The binder covers a largely helical face of the bacterial nucleoid-associated protein EspR, where aromatic and aliphatic side chains lie among charged ones and neighboring loops expose their backbone. All structures and binding effects described here are predicted by computation, not measured.

Target sequence: MSKTFAARLNRLFDTVYPPGRGPHTSAEVIGALKAEGVTMSAPYLSQLRSGNRTNPSATTMTALANFFRIKPAYFTDDEYYEKLDKELTWLASMRDEGVRRIAARTVGLSQESQQDLAQKVDELRRRENLDG

Starting binder: NNDDDEEEEEEELEKLKEEVAELIKTPEGQKELLKILRKALGLDEDGEFPNPSIGEYFMEMVQADPKMKSDFIEIIAKAMAQ

Modelled complex:
Amino acid sequence: MSKTFAARLNRLFDTVYPPGRGPHTSAEVIGALKAEGVTMSAPYLSQLRSGNRTNPSATTMTALANFFRIKPAYFTDDEYYEKLDKELTWLASMRDEGVRRIAARTVGLSQESQQDLAQKVDELRRRENLDG
Amino acid sequence: NNDDDEEEEEEELEKLKEEVAELIKTPEGQKELLKILRKALGLDEDGEFPNPSIGEYFMEMVQADPKMKSDFIEIIAKAMAQ
């Protein structure tokens, strides 16, 4: 499974953050959790994010999930994880102006034409050695 | 008469952009616009969000970034014109 707890947690840091700034820092997360009565040390969170610590308690998972405003099932249920990860991919892609411009030009095409476009995009990515 | 038809389509698109800009101002309108966006981009065939906060994060970005807001309005208006 390529979806370790560390990988799922870092995915949230990388994709879920307020506008006009970059990703949340670990210090921000720790501070927010402390304000809600949950203590988490900086070394412990660092170990969770590096994968050096792999079995956080349900309390820890719930606190982290609440910070990002997602369900704890994201960490424990593979089917829910896969559904939410598609949404996170979409959220991340919409930050890119070029992606939004292509989206605007794609709207209104038939489903068949959109599939043809997707195949051509895949060909370009292979030509540029981006999926390899 | 192709010039007349094209002018009418451009006027309709601009009117739709104005409607979208009004809908963005309310949470209820934002939810409807997100449904339109997801359908237009082929992202959600079942209509249920696994977690509503993702759409909320996206709308926060749209409201904070004028380029993104303009792009969002254009995408939705084009989808509504279809």
């Amino acid at each position: 499974m390529s979806k370790t707890f560390a990988a799922r947690l870092n995915r949230l840091f990388d994709t879920v953050y307020p506008p006009g700034r970059g990703p949340h820092t670990s210090a921000e997360v720790i501070g927010a959790l402390k304000a809600e009565g949950v203590t988490m040390s900086a070394p412990y969170l660092s170990q969770l994010r590096s994968g050096n610590r792999t079995n956080p308690s349900a309390t820890t998972m719930t606190a982290l999930a609440n910070f990002f405003r997602i369900k704890p099932a994201y960490f424990t249920d593979d089917e829910y994880y896969e559904k939410l990860d598609k949404e996170l991919t979409w959220l991340a892609s919409m930050r890119d102006e070029g992606v939004r411009r292509i989206a605007a030009r794609t709207v209104g095409l038939s489903q068949e034409s959109q599939q043809d476009l997707a195949q051509k995009v895949d060909e370009l990515r292979r030509r540029e050695n981006l999926d390899g | 008469n192709n010039d007349d038809d094209e002018e009418e389509e451009e006027e309709e698109l601009e009117k739709l952009k104005e409607e979208v800009a009004e809908l963005i101002k309310t949470p209820e309108g934002q939810k409807e616009l997100l449904k339109i966006l997801r359908k237009a981009l082929g992202l959600d065939e079942d209509g249920e969000f696994p977690n509503p906060s993702i759409g909320e994060y996206f709308m926060e970005m749209v409201q904070a970034d004028p380029k993104m807001k303009s792009d969002f309005i254009e995408i939705i208006a084009k989808a509504m014109a279809q």

Each mutant is made from, and compared with, the best design so far.

Problem: Are the binder loop mutations F49L and P50I worth making?

Solution: Probably, yes. A gain in binding is predicted, and both are kept. L49 rests against target E87, which F49 only grazed. I50 stays against target Y80 and K83, but its backbone hydrogen bond moves from Y80 to E87, plausibly because isoleucine has the amide hydrogen that proline lacks. Binder R38 loses its salt bridge to E87. Neither mutation can be credited separately.

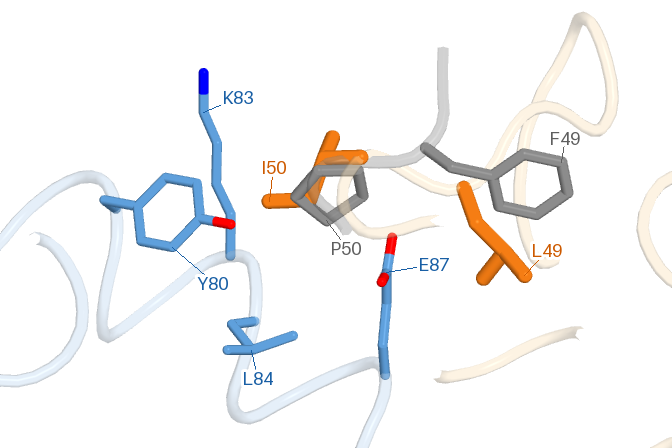
F49L and P50I near target Y80, K83, L84 and E87, with old side chains gray, new ones orange and target residues blue. The close-ups each come from a single predicted structure, whose polar contacts are dashed; the text counts only contacts that most of the models share.

Problem: Does R38L, in binder helix 2, strengthen or weaken the modelled complex?

Solution: It strengthens it in the prediction, and is carried forward. R38 has been left with little target contact, whereas L38 lies against target W90. A nonpolar side chain probably suits that broad ring better than an unpaired charge.

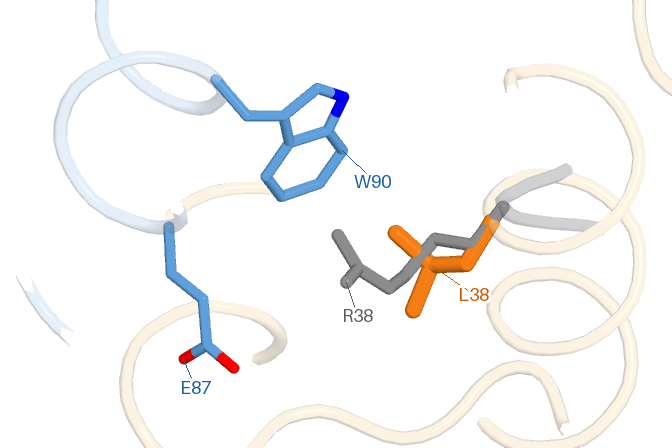
R38L beside target E87 and W90.

Problem: Should L34Y with L49N be considered a downgrade?

Solution: Yes, a large predicted downgrade, so both are dropped. In binder helix 2, Y34 trades leucine's contact with target W90 for a hydrogen bond to target E87. N49 leaves E87, and binder residues 50 and 51 lose their backbone bonds to it. The new bond apparently cannot repay these losses.

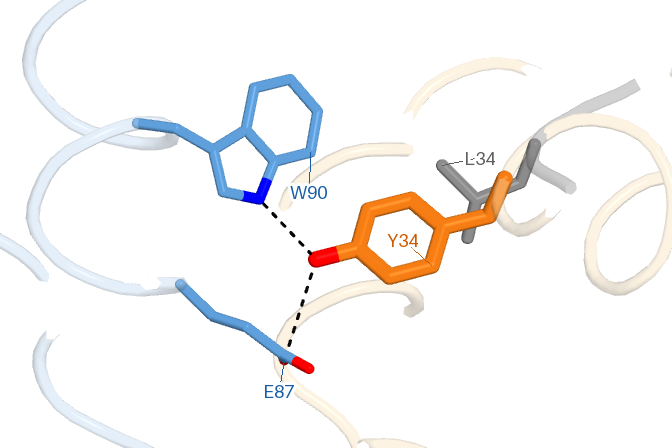
L34Y beside target E87 and W90.

Problem: Should we expect Y57L with E74R to boost binding?

Solution: No, expect little change in predicted binding; neither is kept. In binder helix 3, L57 retains nonpolar contact with target V16 and L91 and reaches Y17, but gives up tyrosine's hydrogen bond to the target F68 backbone. In helix 4, R74 loses glutamate's contact with target A104. Nonpolar contact may be much of what position 57 supplies.

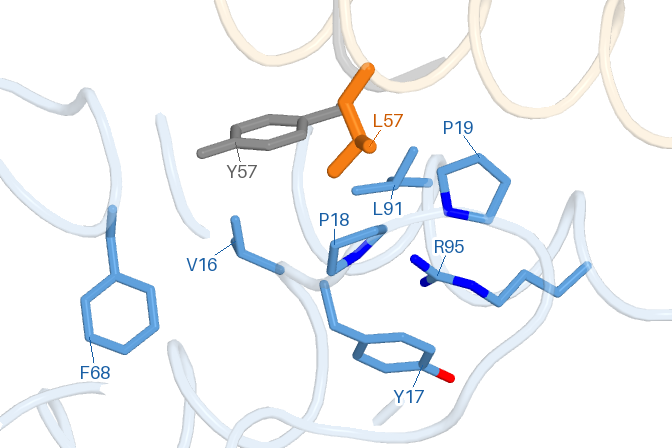
Y57L near target V16, Y17, F68 and L91.

Problem: Is D71E, in binder helix 4, worth making?

Solution: Not for binding; no real change is expected, and D71 stays. Either acid forms a salt bridge with target R100 while sitting near the like charge of target E97, so the extra length seems to offer nothing.

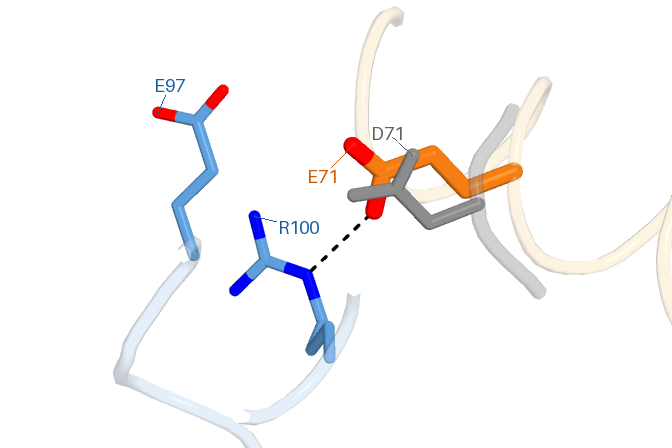
D71E with target E97 and R100.

Problem: Do L49K and I75F strengthen or weaken the modelled complex?

Solution: They weaken it greatly in the prediction and are discarded. F75, in binder helix 4, adds target V107 to its contacts with A103 and A104. K49 only brushes target E87, forming no salt bridge, and binder I50 leaves target Y80 and K83. A disturbed loop is a plausible cause, though F75 may share the blame.

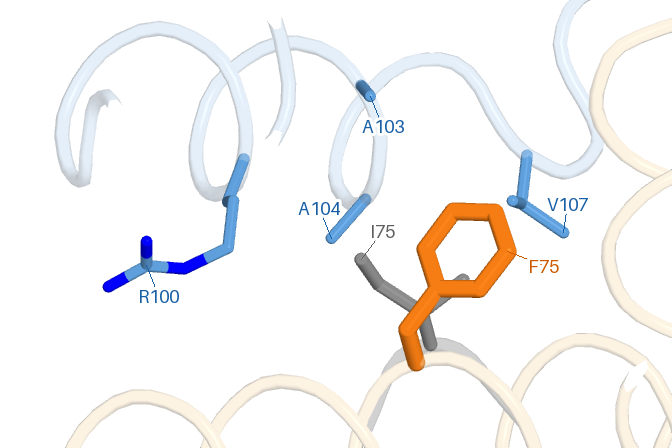
I75F with target R100, A103, A104 and V107.

Problem: Is L37H with L43V a downgrade?

Solution: No, a predicted upgrade, and both are adopted. In binder helix 2, L37 hardly reached target W90, whereas H37 hydrogen-bonds to it and lies against both W90 and M94. Loop residue V43 keeps leucine's contact with W90, and binder L49 now joins them. Histidine's flat, polar ring may explain the gain, but it is not tested alone.

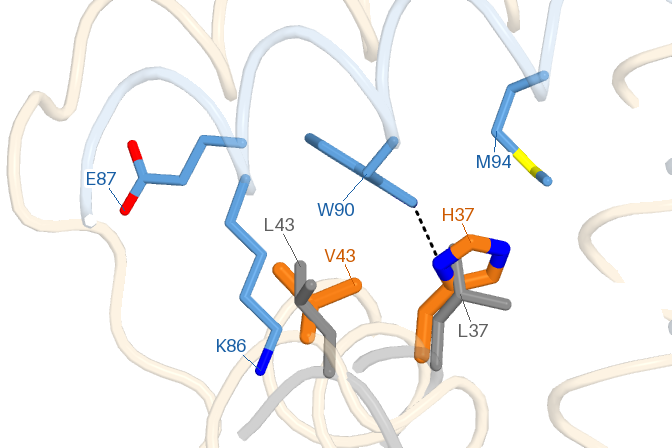
L37H and L43V near target K86, E87, W90 and M94.

Problem: Should we expect L49F with I50Y to boost binding?

Solution: No, a decline is predicted, so L49 and I50 stay. F49 keeps leucine's contacts with target E87 and W90, but Y50 loses isoleucine's with target L84. Binder N51 also loses its hydrogen bonds to the backbone of target R69 and K71. The rings may be too bulky for this loop together.

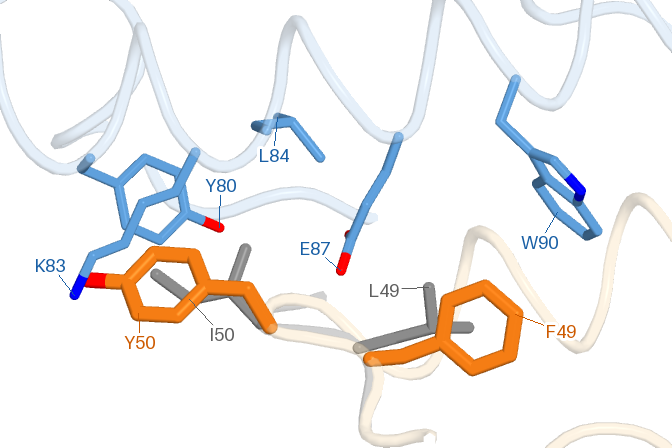
L49F and I50Y with target Y80, K83, L84, E87 and W90.

Problem: Is S53E, in binder helix 3, worth making?

Solution: Probably not; binding is predicted to fall, and serine stays. S53 hydrogen-bonds to the backbone of target R69. E53 loses that bond without gaining a salt bridge, and binder Y57 loses its bond to target F68. A long, charged side chain may fit poorly so near the target backbone.

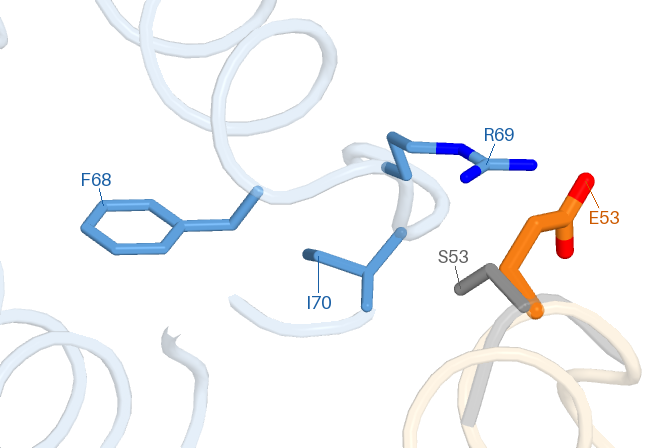
S53E beside target F68, R69 and I70.

Problem: Do E12K and M68F strengthen or weaken the modelled complex?

Solution: They do neither in the prediction, and are not kept. Position 12, in binder helix 1, has no lasting target contact with either charge. In helix 4, F68 meets target M94 and R100 just as methionine does, suggesting that either nonpolar shape serves.

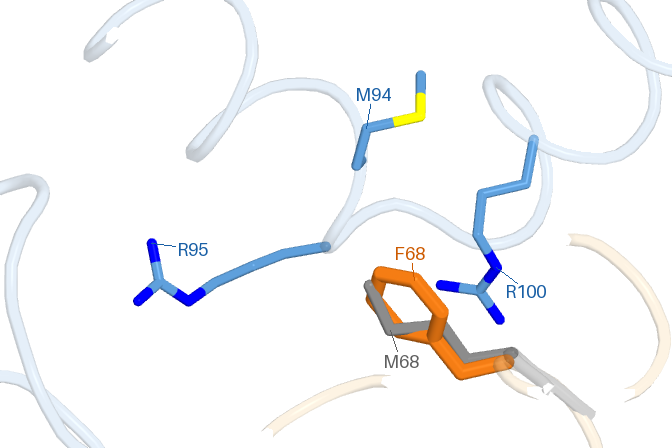
M68F with target M94, R95 and R100.

Problem: Is I50Q, in the binder loop, a downgrade?

Solution: No, essentially a lateral move in predicted binding; I50 stays. Glutamine loses contact with target L84 but hydrogen-bonds to the target Y80 backbone, perhaps an even trade. The bond from the binder backbone to target E87 survives.

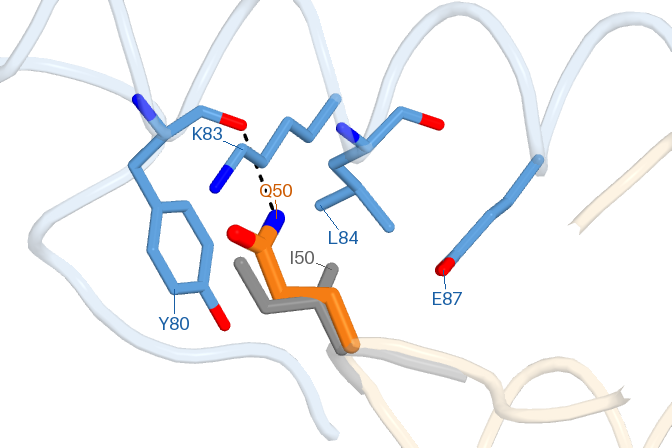
I50Q with target Y80, K83, L84 and E87.

Problem: Should we expect F58W, in binder helix 3, to boost binding?

Solution: No, a decline is predicted, and F58 stays. Phenylalanine touches target W90, L91 and M94, but tryptophan keeps only W90. Binder L49, I54 and M61 also lose contacts, while binder F72 gains some. The larger ring probably does not fit this nonpolar site.

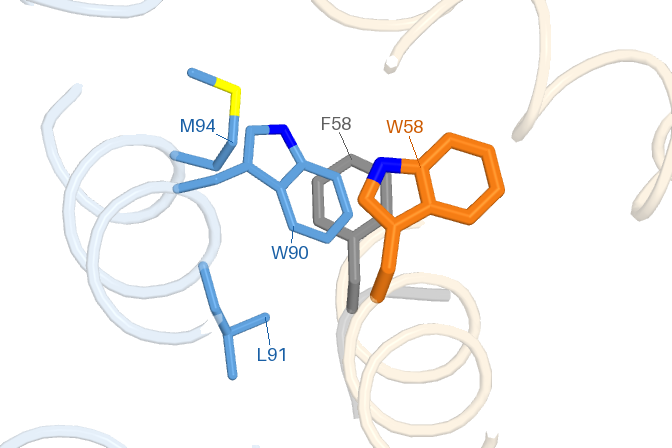
F58W with target W90, L91 and M94.

Problem: Is L34F together with F58W worth making?

Solution: Probably not; binding is predicted to fall sharply, and neither is kept. F34 touches target W90 as leucine does, W58 again loses target L91 and M94, and binder I54 now loses L91 too. The fall exceeds that of F58W alone, suggesting that extra bulk at 34 adds crowding.

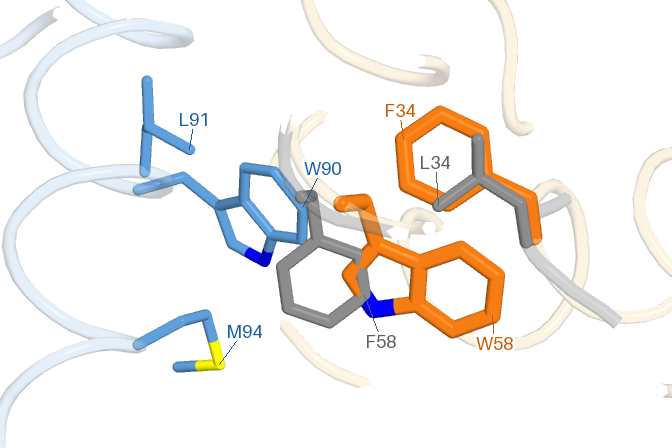
L34F and F58W near target W90, L91 and M94.

Problem: Do S53A and I54T, in binder helix 3, strengthen or weaken the modelled complex?

Solution: They do neither in the prediction, and are set aside. A53 still touches target R69 but loses the hydrogen bond. The smaller T54 keeps target E87, W90 and L91 while losing L84 and L88. The contacts do not explain this tolerance, but it suggests that S53E suffered from size or charge more than from the missing bond.

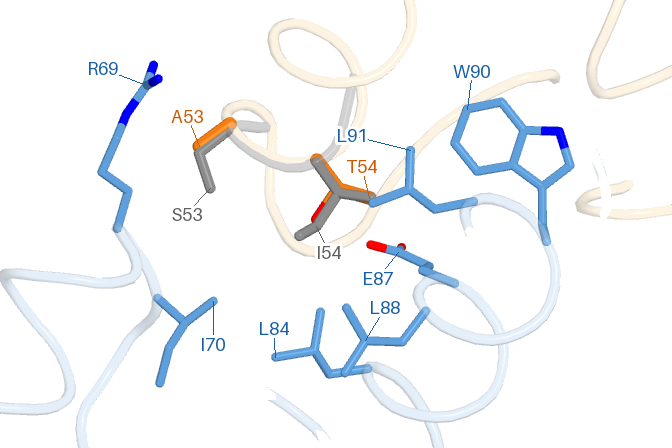
S53A and I54T with target R69, L84, E87, L88, W90 and L91.

Problem: Is Y57D with M68D a downgrade?

Solution: Yes, a steep predicted downgrade, and both are dropped. Binder D57 loses tyrosine's hydrogen bonds and its contact with target L91, scarcely reaching V16. Binder D68 gains a salt bridge with target R100 but leaves target M94. Both positions accepted other nonpolar residues, so short, charged side chains in greasy surroundings are the likely problem.

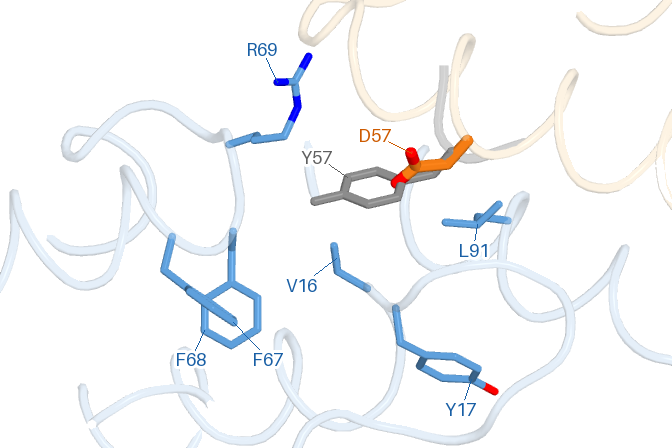
Y57D near target V16, F68, R69 and L91.

Problem: Should we expect I54P to boost binding?

Solution: No, a severe decline is predicted, and I54 stays. Isoleucine touches target L84, E87, L88, W90 and L91. The proline mutant cannot be placed reliably on the target, so its contacts are unknown. Since threonine was tolerated, proline's rigid backbone may be distorting the start of binder helix 3.

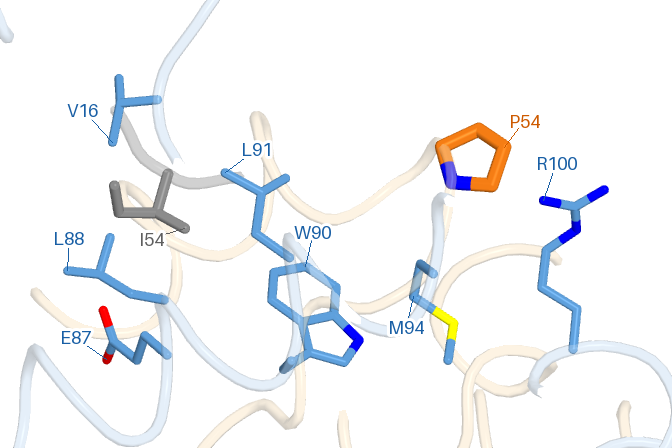
I54P laid onto the earlier design's pose, near target E87, L88, W90 and L91.

The best design overall carries L37H, R38L, L43V, F49L and P50I. It is predicted to bind far better than the starting binder, with a confidently modelled interface.

Final binder: NNDDDEEEEEEELEKLKEEVAELIKTPEGQKELLKIHLKALGVDEDGELINPSIGEYFMEMVQADPKMKSDFIEIIAKAMAQ

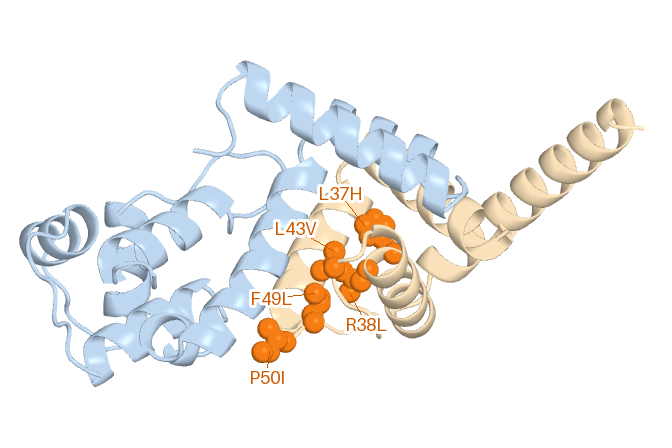
The final complex, with the target pale blue, the binder pale orange and side chains that differ from the start as orange spheres.

The predictions favor a close-fitting, mostly nonpolar cover for target W90, L91 and M94: leucine at binder positions 34, 38 and 49, histidine at 37 paired with valine at 43, and phenylalanine at 58. In the binder loop, they favor isoleucine or glutamine at 50, with its backbone bonded to target E87, and retain N51 with its hydrogen bonds.

Elsewhere on the binder, they favor a small residue at 53, isoleucine or threonine at 54, and sizeable, largely nonpolar side chains at 57 and 68. The best design also keeps acids at 56 and 60 facing target R69, and at 71 facing target R100.

They disfavor tryptophan at 58, proline at 54 and glutamate at 53. On the less certain evidence of paired mutations, they also disfavor rings at 34, rings at 49 and 50 together, polar residues at 49, and aspartates at 57 and 68.